User: The target is 3-hydroxyacyl-CoA dehydrogenase from Ascaris lumbricoides.

Target sequence: MISAEDTPGFIVNRLLVPYIFEALRMAERGDASMKDIDTAMKLGAGYPMGPFELADYVGLDTTKFIQDGWHEAFPDEALFKPSELLNKLVAEGKYGRKTGQGFYEY

Starting binder: SNEDRRLSKETREELKKEIEEIIKKYEKNPEDESLIEEAIELLEKIFEKLKKKGDPNRLLMANILVYSKMGRVMGVPLREYINFLRKVKKYLSQ

Predicted structure:
Amino acid sequence: MISAEDTPGFIVNRLLVPYIFEALRMAERGDASMKDIDTAMKLGAGYPMGPFELADYVGLDTTKFIQDGWHEAFPDEALFKPSELLNKLVAEGKYGRKTGQGFYEY
Amino acid sequence: SNEDRRLSKETREELKKEIEEIIKKYEKNPEDESLIEEAIELLEKIFEKLKKKGDPNRLLMANILVYSKMGRVMGVPLREYINFLRKVKKYLSQ
């Protein structure tokens, strides 16, 4: 875990990164589609982007790098367990908006 | 060893100079919103260099970069990007 600083930016990262990975786990389990999850968060919580849209904007390679770092540091924490869906996309070179493909096509 | 994996002093000084140039532009025109994109691009460049070297600050830098991109979506004001750059400059000076 990266040492937190008392700024709004580190608080946001500390909460949003695990939130994105929980959305990934929901989709992997088949609880809901990625599009439905994004729509629910936008309409239900007022987010400007849902978690899959946001990850595509941030970059899936960067998102994976962060998750891998947290998982390495805390290998027993389920919160930081690697995502097979994310790993597959990154292995295929689909990094999100910057490559034209990620969770969605752009 | 952490010291063996740090960016060289020369590279750190070059990156600090690039940070200082953005800060100077901000001081001249604090409403220049194009500096947000310049800051994010520089943060990405710094992260890639830290990652390639295996620098111990690479995970911290990745988090700053992710926040910077999320912040652009969430409407984080330009002055916070300048604050991010100042923090990164401090880390490069250690």

Expert: All structures and outcomes here are computed rather than measured, with each effect judged by comparing predicted interfaces.

User: The first candidate makes the replacements K51P and Y67N in the binder. What happens?

Expert: Predicted binding is essentially unchanged, so the starting design stays. Binder positions 51 and 47 lose contact with target F65, though F47 picks up target T62. N67 trades the tyrosine's packing against target G9 and V12 for F10 and N13, and hydrogen-bonds to the backbone of G9 and N13. Gains and losses may cancel.

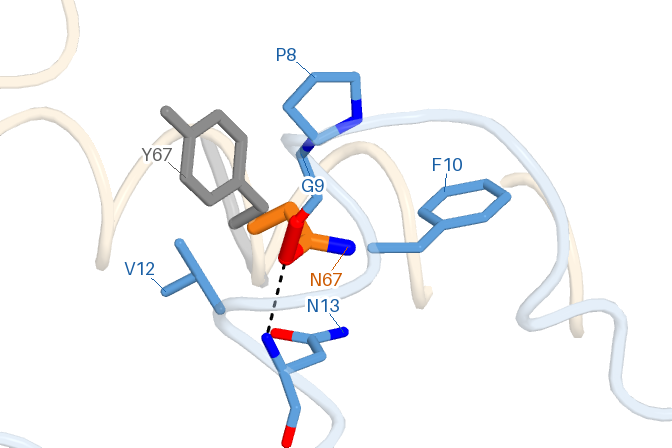
Y67N near target G9, F10, V12 and N13, with the old side chain gray, the new one orange and target residues blue. The close-ups each come from a single predicted structure, whose polar contacts are dashed; the discussion ignores those that don't recur across predictions.

User: What does A62K do?

Expert: It is expected to reduce affinity. A62 lies against target F65 and I66, whereas the lysine variant cannot be placed reliably. A long, charged side chain probably fits poorly against that hydrophobic pair.

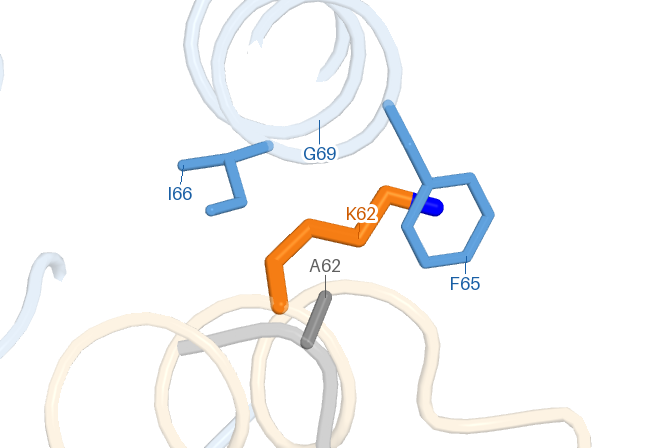
A62K beside target F65, I66 and G69.

User: And I64A?

Expert: The predicted effect is negative. I64 only grazes target N13, yet with alanine the binding position becomes uncertain. The contacts do not explain this; perhaps isoleucine supports the binder's own fold.

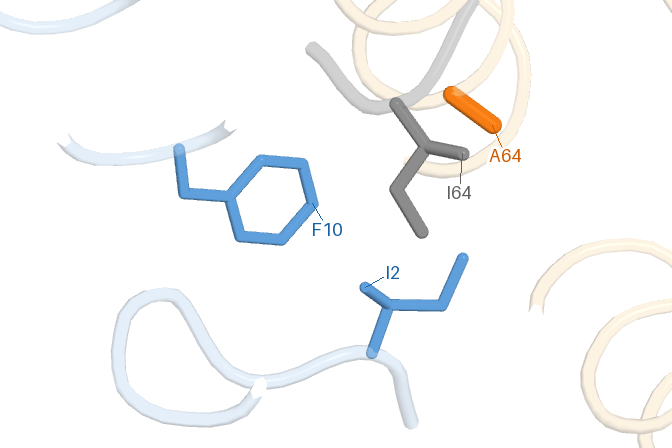
I64A with target I2 and F10.

User: How does V66E fare?

Expert: The modelled interface deteriorates. Binder V66 rests against target V58 and I66, and with glutamate no dependable arrangement emerges, plausibly because burying a charge among nonpolar side chains is costly.

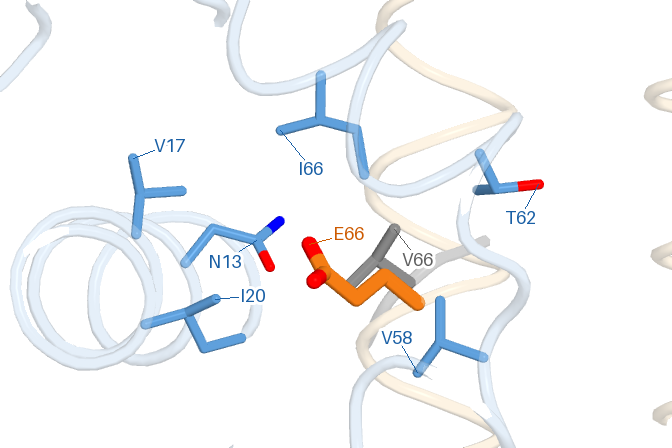
V66E among target V17, V58, T62 and I66.

User: What about L59R together with M70Y?

Expert: Predicted binding is improved, making this the best design so far. Both sit on binder helix 3. Position 59 leaves target I2, I66 and G69 for a salt bridge with D6 and contact with A73. Y70 keeps methionine's contacts with target L54 and V58, exchanges L16 for I20 and I66, and hydrogen-bonds to T63, so its ring and hydroxyl both find partners.

The binder also shifts, and its N63 gains a hydrogen bond to target W70. Neither replacement can be credited alone.

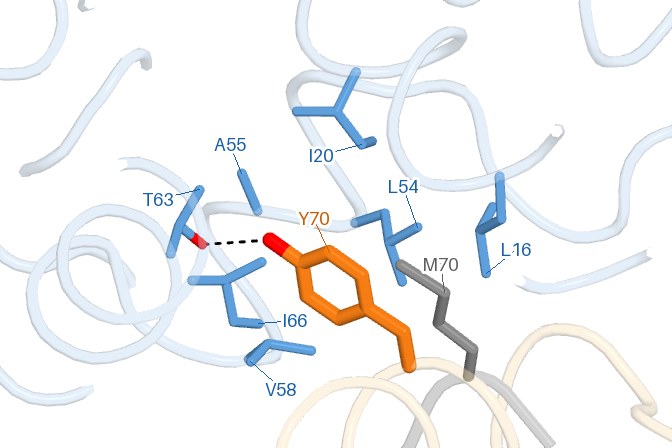
M70Y among target L16, I20, L54, V58, T63 and I66.

User: On that design, what does R59K do?

Expert: It is expected to enhance affinity and is carried forward. Lysine gives up the salt bridge to target D6, keeps A73 and adds F74. Packing its hydrocarbon stem against these residues may be worth more than the ion pair.

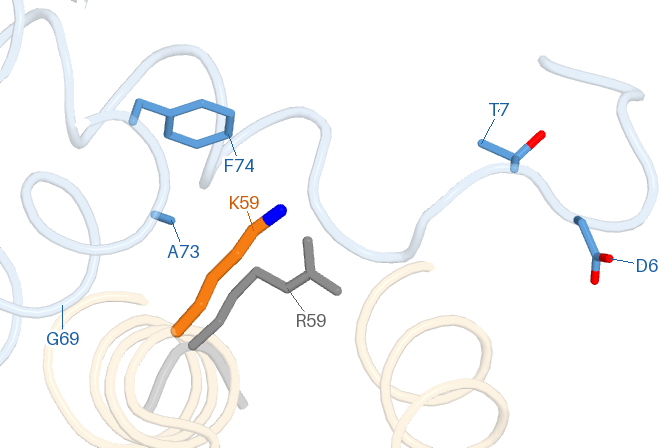
R59K near target D6, A73 and F74.

User: How about L65I?

Expert: Predicted binding is sharply reduced. L65, on helix 3, touches target T62, F65 and I66; isoleucine keeps only the latter two, while binder N63 gains contact with target N13. Branching near the backbone may fit poorly here, but the small contact changes hardly explain so large a loss.

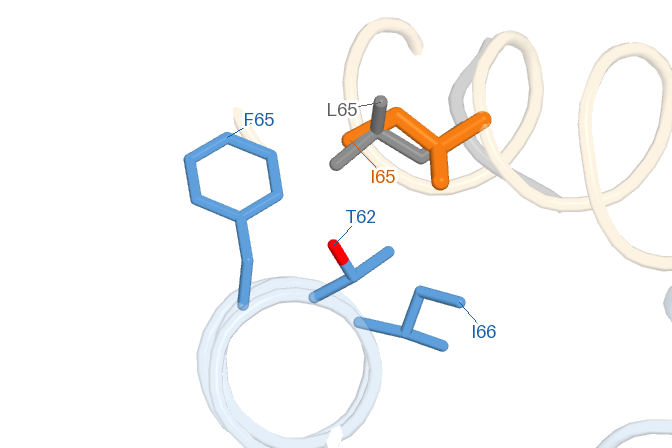
L65I beside target T62, F65 and I66.

User: What follows from R79K with E80L?

Expert: This candidate is inferior by the score. Both lie on helix 4, where neither residue at 79 holds a lasting target contact. E80 lies against target G9, F10 and I11 and hydrogen-bonds to the backbone of F10, I11 and V12. Leucine cannot form those bonds and merely brushes I11 and V12. That is the likelier cause, though the pair is not separated.

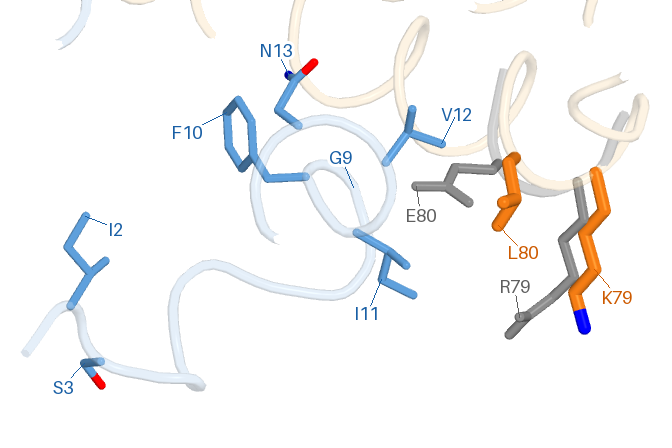
E80L and R79K near target G9, F10, I11 and V12.

User: And Y67A?

Expert: Predicted binding is reduced. In the best design so far, Y67 contacts target G9 and hydrogen-bonds to its backbone. Alanine touches target F10 instead, and binder E80 loses its packing with target I11. Since the earlier asparagine also bonds to this backbone, a hydrogen-bonding side chain may matter more than a ring.

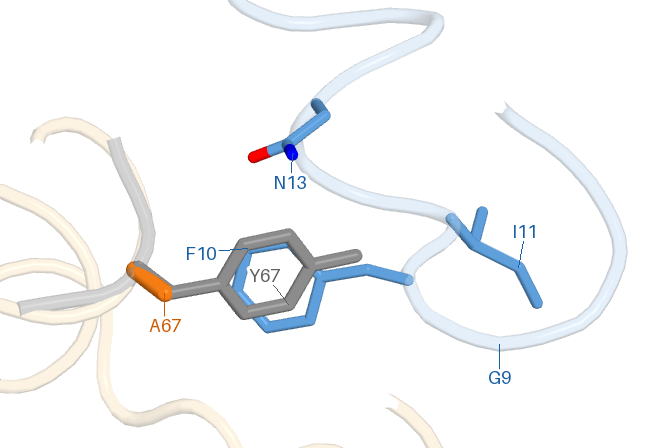
Y67A near target G9, F10, I11 and N13.

User: What does Y70G do?

Expert: The modelled interface deteriorates greatly. Glycine loses target I20, I66 and the hydrogen bond to T63, and scarcely reaches L54 and V58. It probably leaves a hydrophobic pocket empty, and may also loosen the helix.

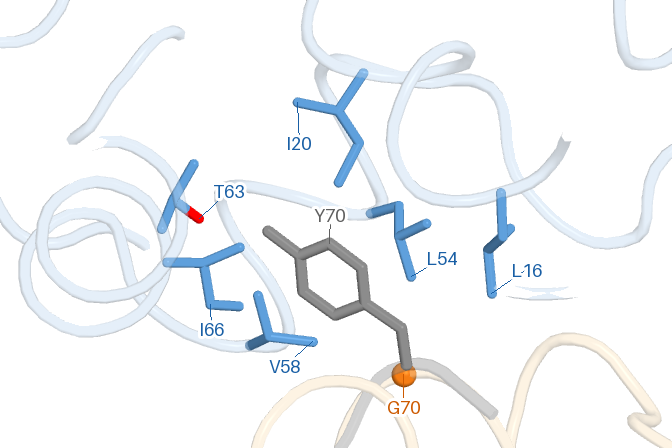
Y70G among target I20, L54, V58, T63 and I66.

User: What if Y70K is combined with M74S?

Expert: The predicted effect is strongly negative, with no trustworthy placement of the binder. Y70 occupies its largely nonpolar pocket, and M74 meets target L16, Y47, P48 and L54. A charge at one site and a small polar group at the other could each disrupt that packing, but their shares are unknown.

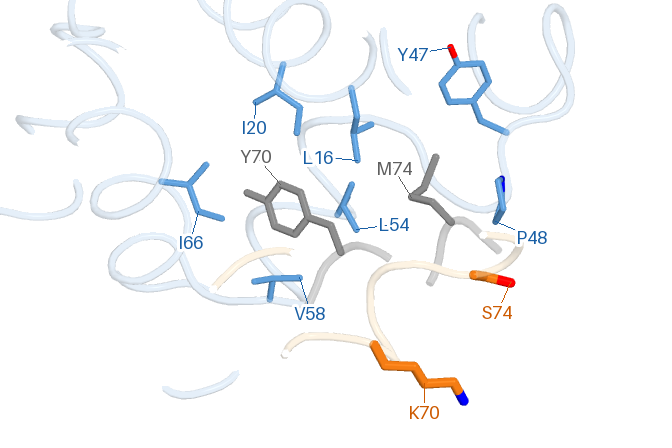
Y70K and M74S laid onto the earlier design's pose, with target L16, I20, Y47, P48 and L54.

User: How does A62E compare?

Expert: It is expected to reduce affinity substantially. A62 now sits against target I66, and glutamate leaves the docking unresolved. With lysine also unfavorable, the problem seems to be bulk or a buried charge of either sign.

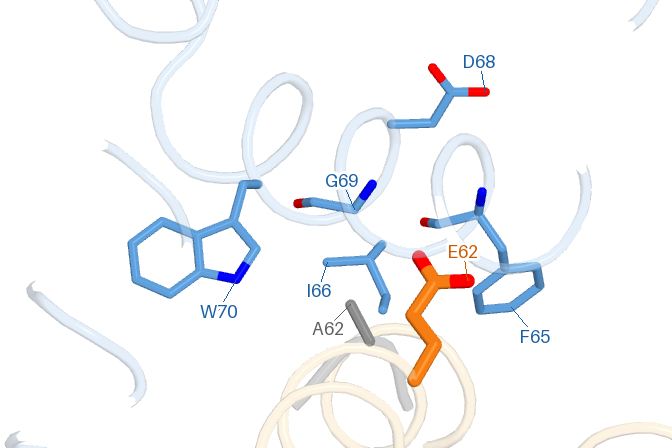
A62E laid onto the earlier design's pose, with target F65, I66, G69 and W70.

User: And N63D?

Expert: The modelled interface improves, and D63 joins the best design so far. Aspartate keeps the hydrogen bond to target W70 without asparagine's packing there, and binder V73 loses target M49. A carboxylate may accept a stronger hydrogen bond from the tryptophan's NH.

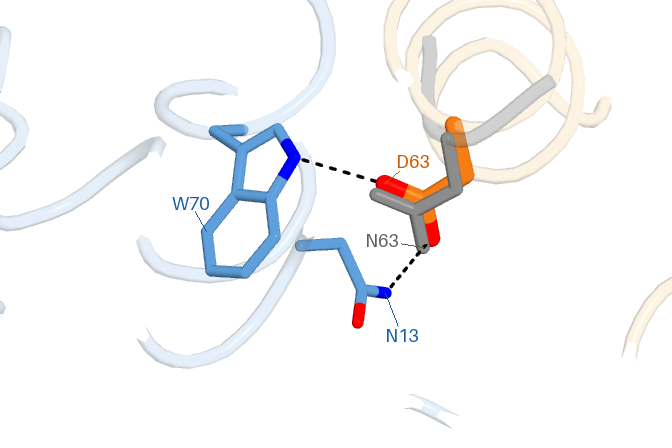
N63D with target N13 and W70.

User: What does K69E change?

Expert: Predicted binding is about the same, so K69 stays. Both side chains lean on target T62, suggesting that the sign of the charge matters little here. Elsewhere, binder E80 gains packing with target V12, while binder M74 loses target Y47.

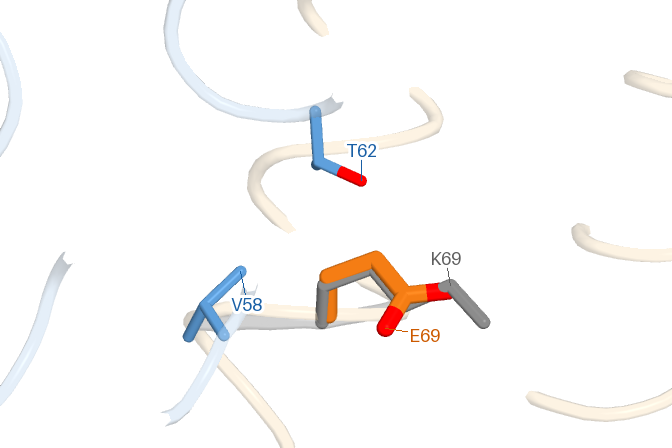
K69E beside target V58 and T62.

User: What about F47Y with M61W?

Expert: The pair is far inferior by the score. F47 on helix 2 and M61 on helix 3 both contact target F65. Tryptophan maintains that contact, but tyrosine nearly loses it, and binder K69 parts from target T62. The larger side chains may crowd this patch, though either could be responsible.

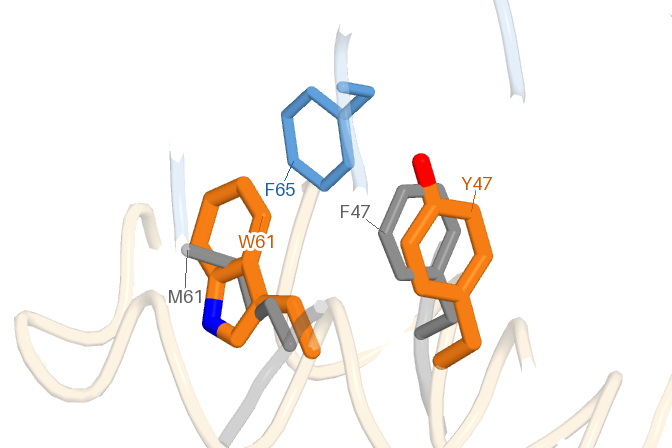
M61W and F47Y around target F65.

User: And K59M with K87I?

Expert: Predicted binding is greatly reduced. Position 59 moves from target W70, A73 and F74 to F65, I66 and G69, while position 87 on helix 4, previously without a stable partner, reaches target I2.

The binder shifts, losing contacts that include its D63 hydrogen bond to target W70. Its E44 gains a salt bridge with target K98, but its E48 approaches the like-charged target D61. This rearrangement probably costs more than it gains, and cannot be assigned to either replacement alone.

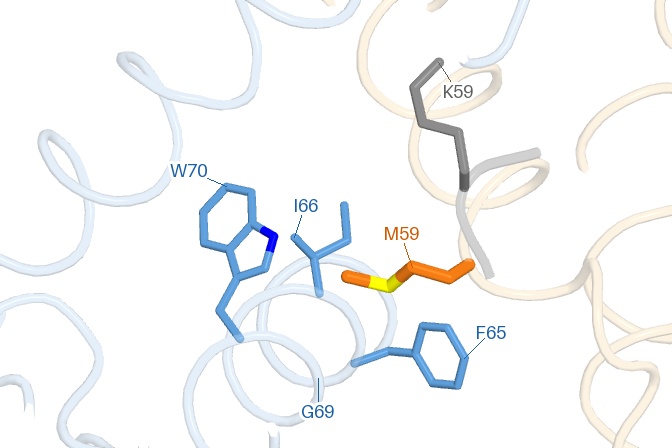
K59M with target F65, I66, G69 and W70, the old binder laid onto the new pose.

User: Which design is best overall, and what does this target want from a binder?

Expert: The best carries L59K, N63D and M70Y relative to the start. Its predicted binding is much improved, and its interface is modelled with confidence.

Final sequence: SNEDRRLSKETREELKKEIEEIIKKYEKNPEDESLIEEAIELLEKIFEKLKKKGDPNRKLMADILVYSKYGRVMGVPLREYINFLRKVKKYLSQ

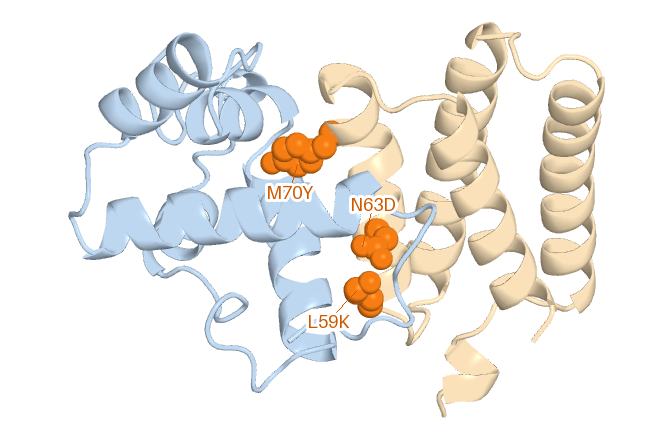
The whole final complex, with the target pale blue, the binder pale orange and side chains that differ from the start as orange spheres.

The predictions favor an interface carried by binder helix 3. They favor tyrosine at 70, lying among target I20, L54, A55, V58 and I66 and hydrogen-bonding to T63. Nonpolar binder residues flank it: a small alanine at 62, leucine at 65 and valine at 66 meet target I66, while V73 and M74 cover target L54. Binder F47 and M61 contact target F65.

Polar groups are favored where they have suitable partners: aspartate at 63 bonded to target W70, lysine at 59 along target W70, A73 and F74, and glutamate at 80 bonded to the backbone of target I11 and V12. Position 67 appears to prefer a side chain able to hydrogen-bond, although the final Y67 only rests against target V12. Position 69 tolerates either charge.

The predictions argue against charged residues at 62, glutamate at 66, isoleucine at 65, and trimming 64, 67 or 70. With less certainty, because the replacements come in pairs, they also disfavor enlarging 47 and 61, putting lysine at 70 with serine at 74, and making 80, or 59 and 87, hydrophobic.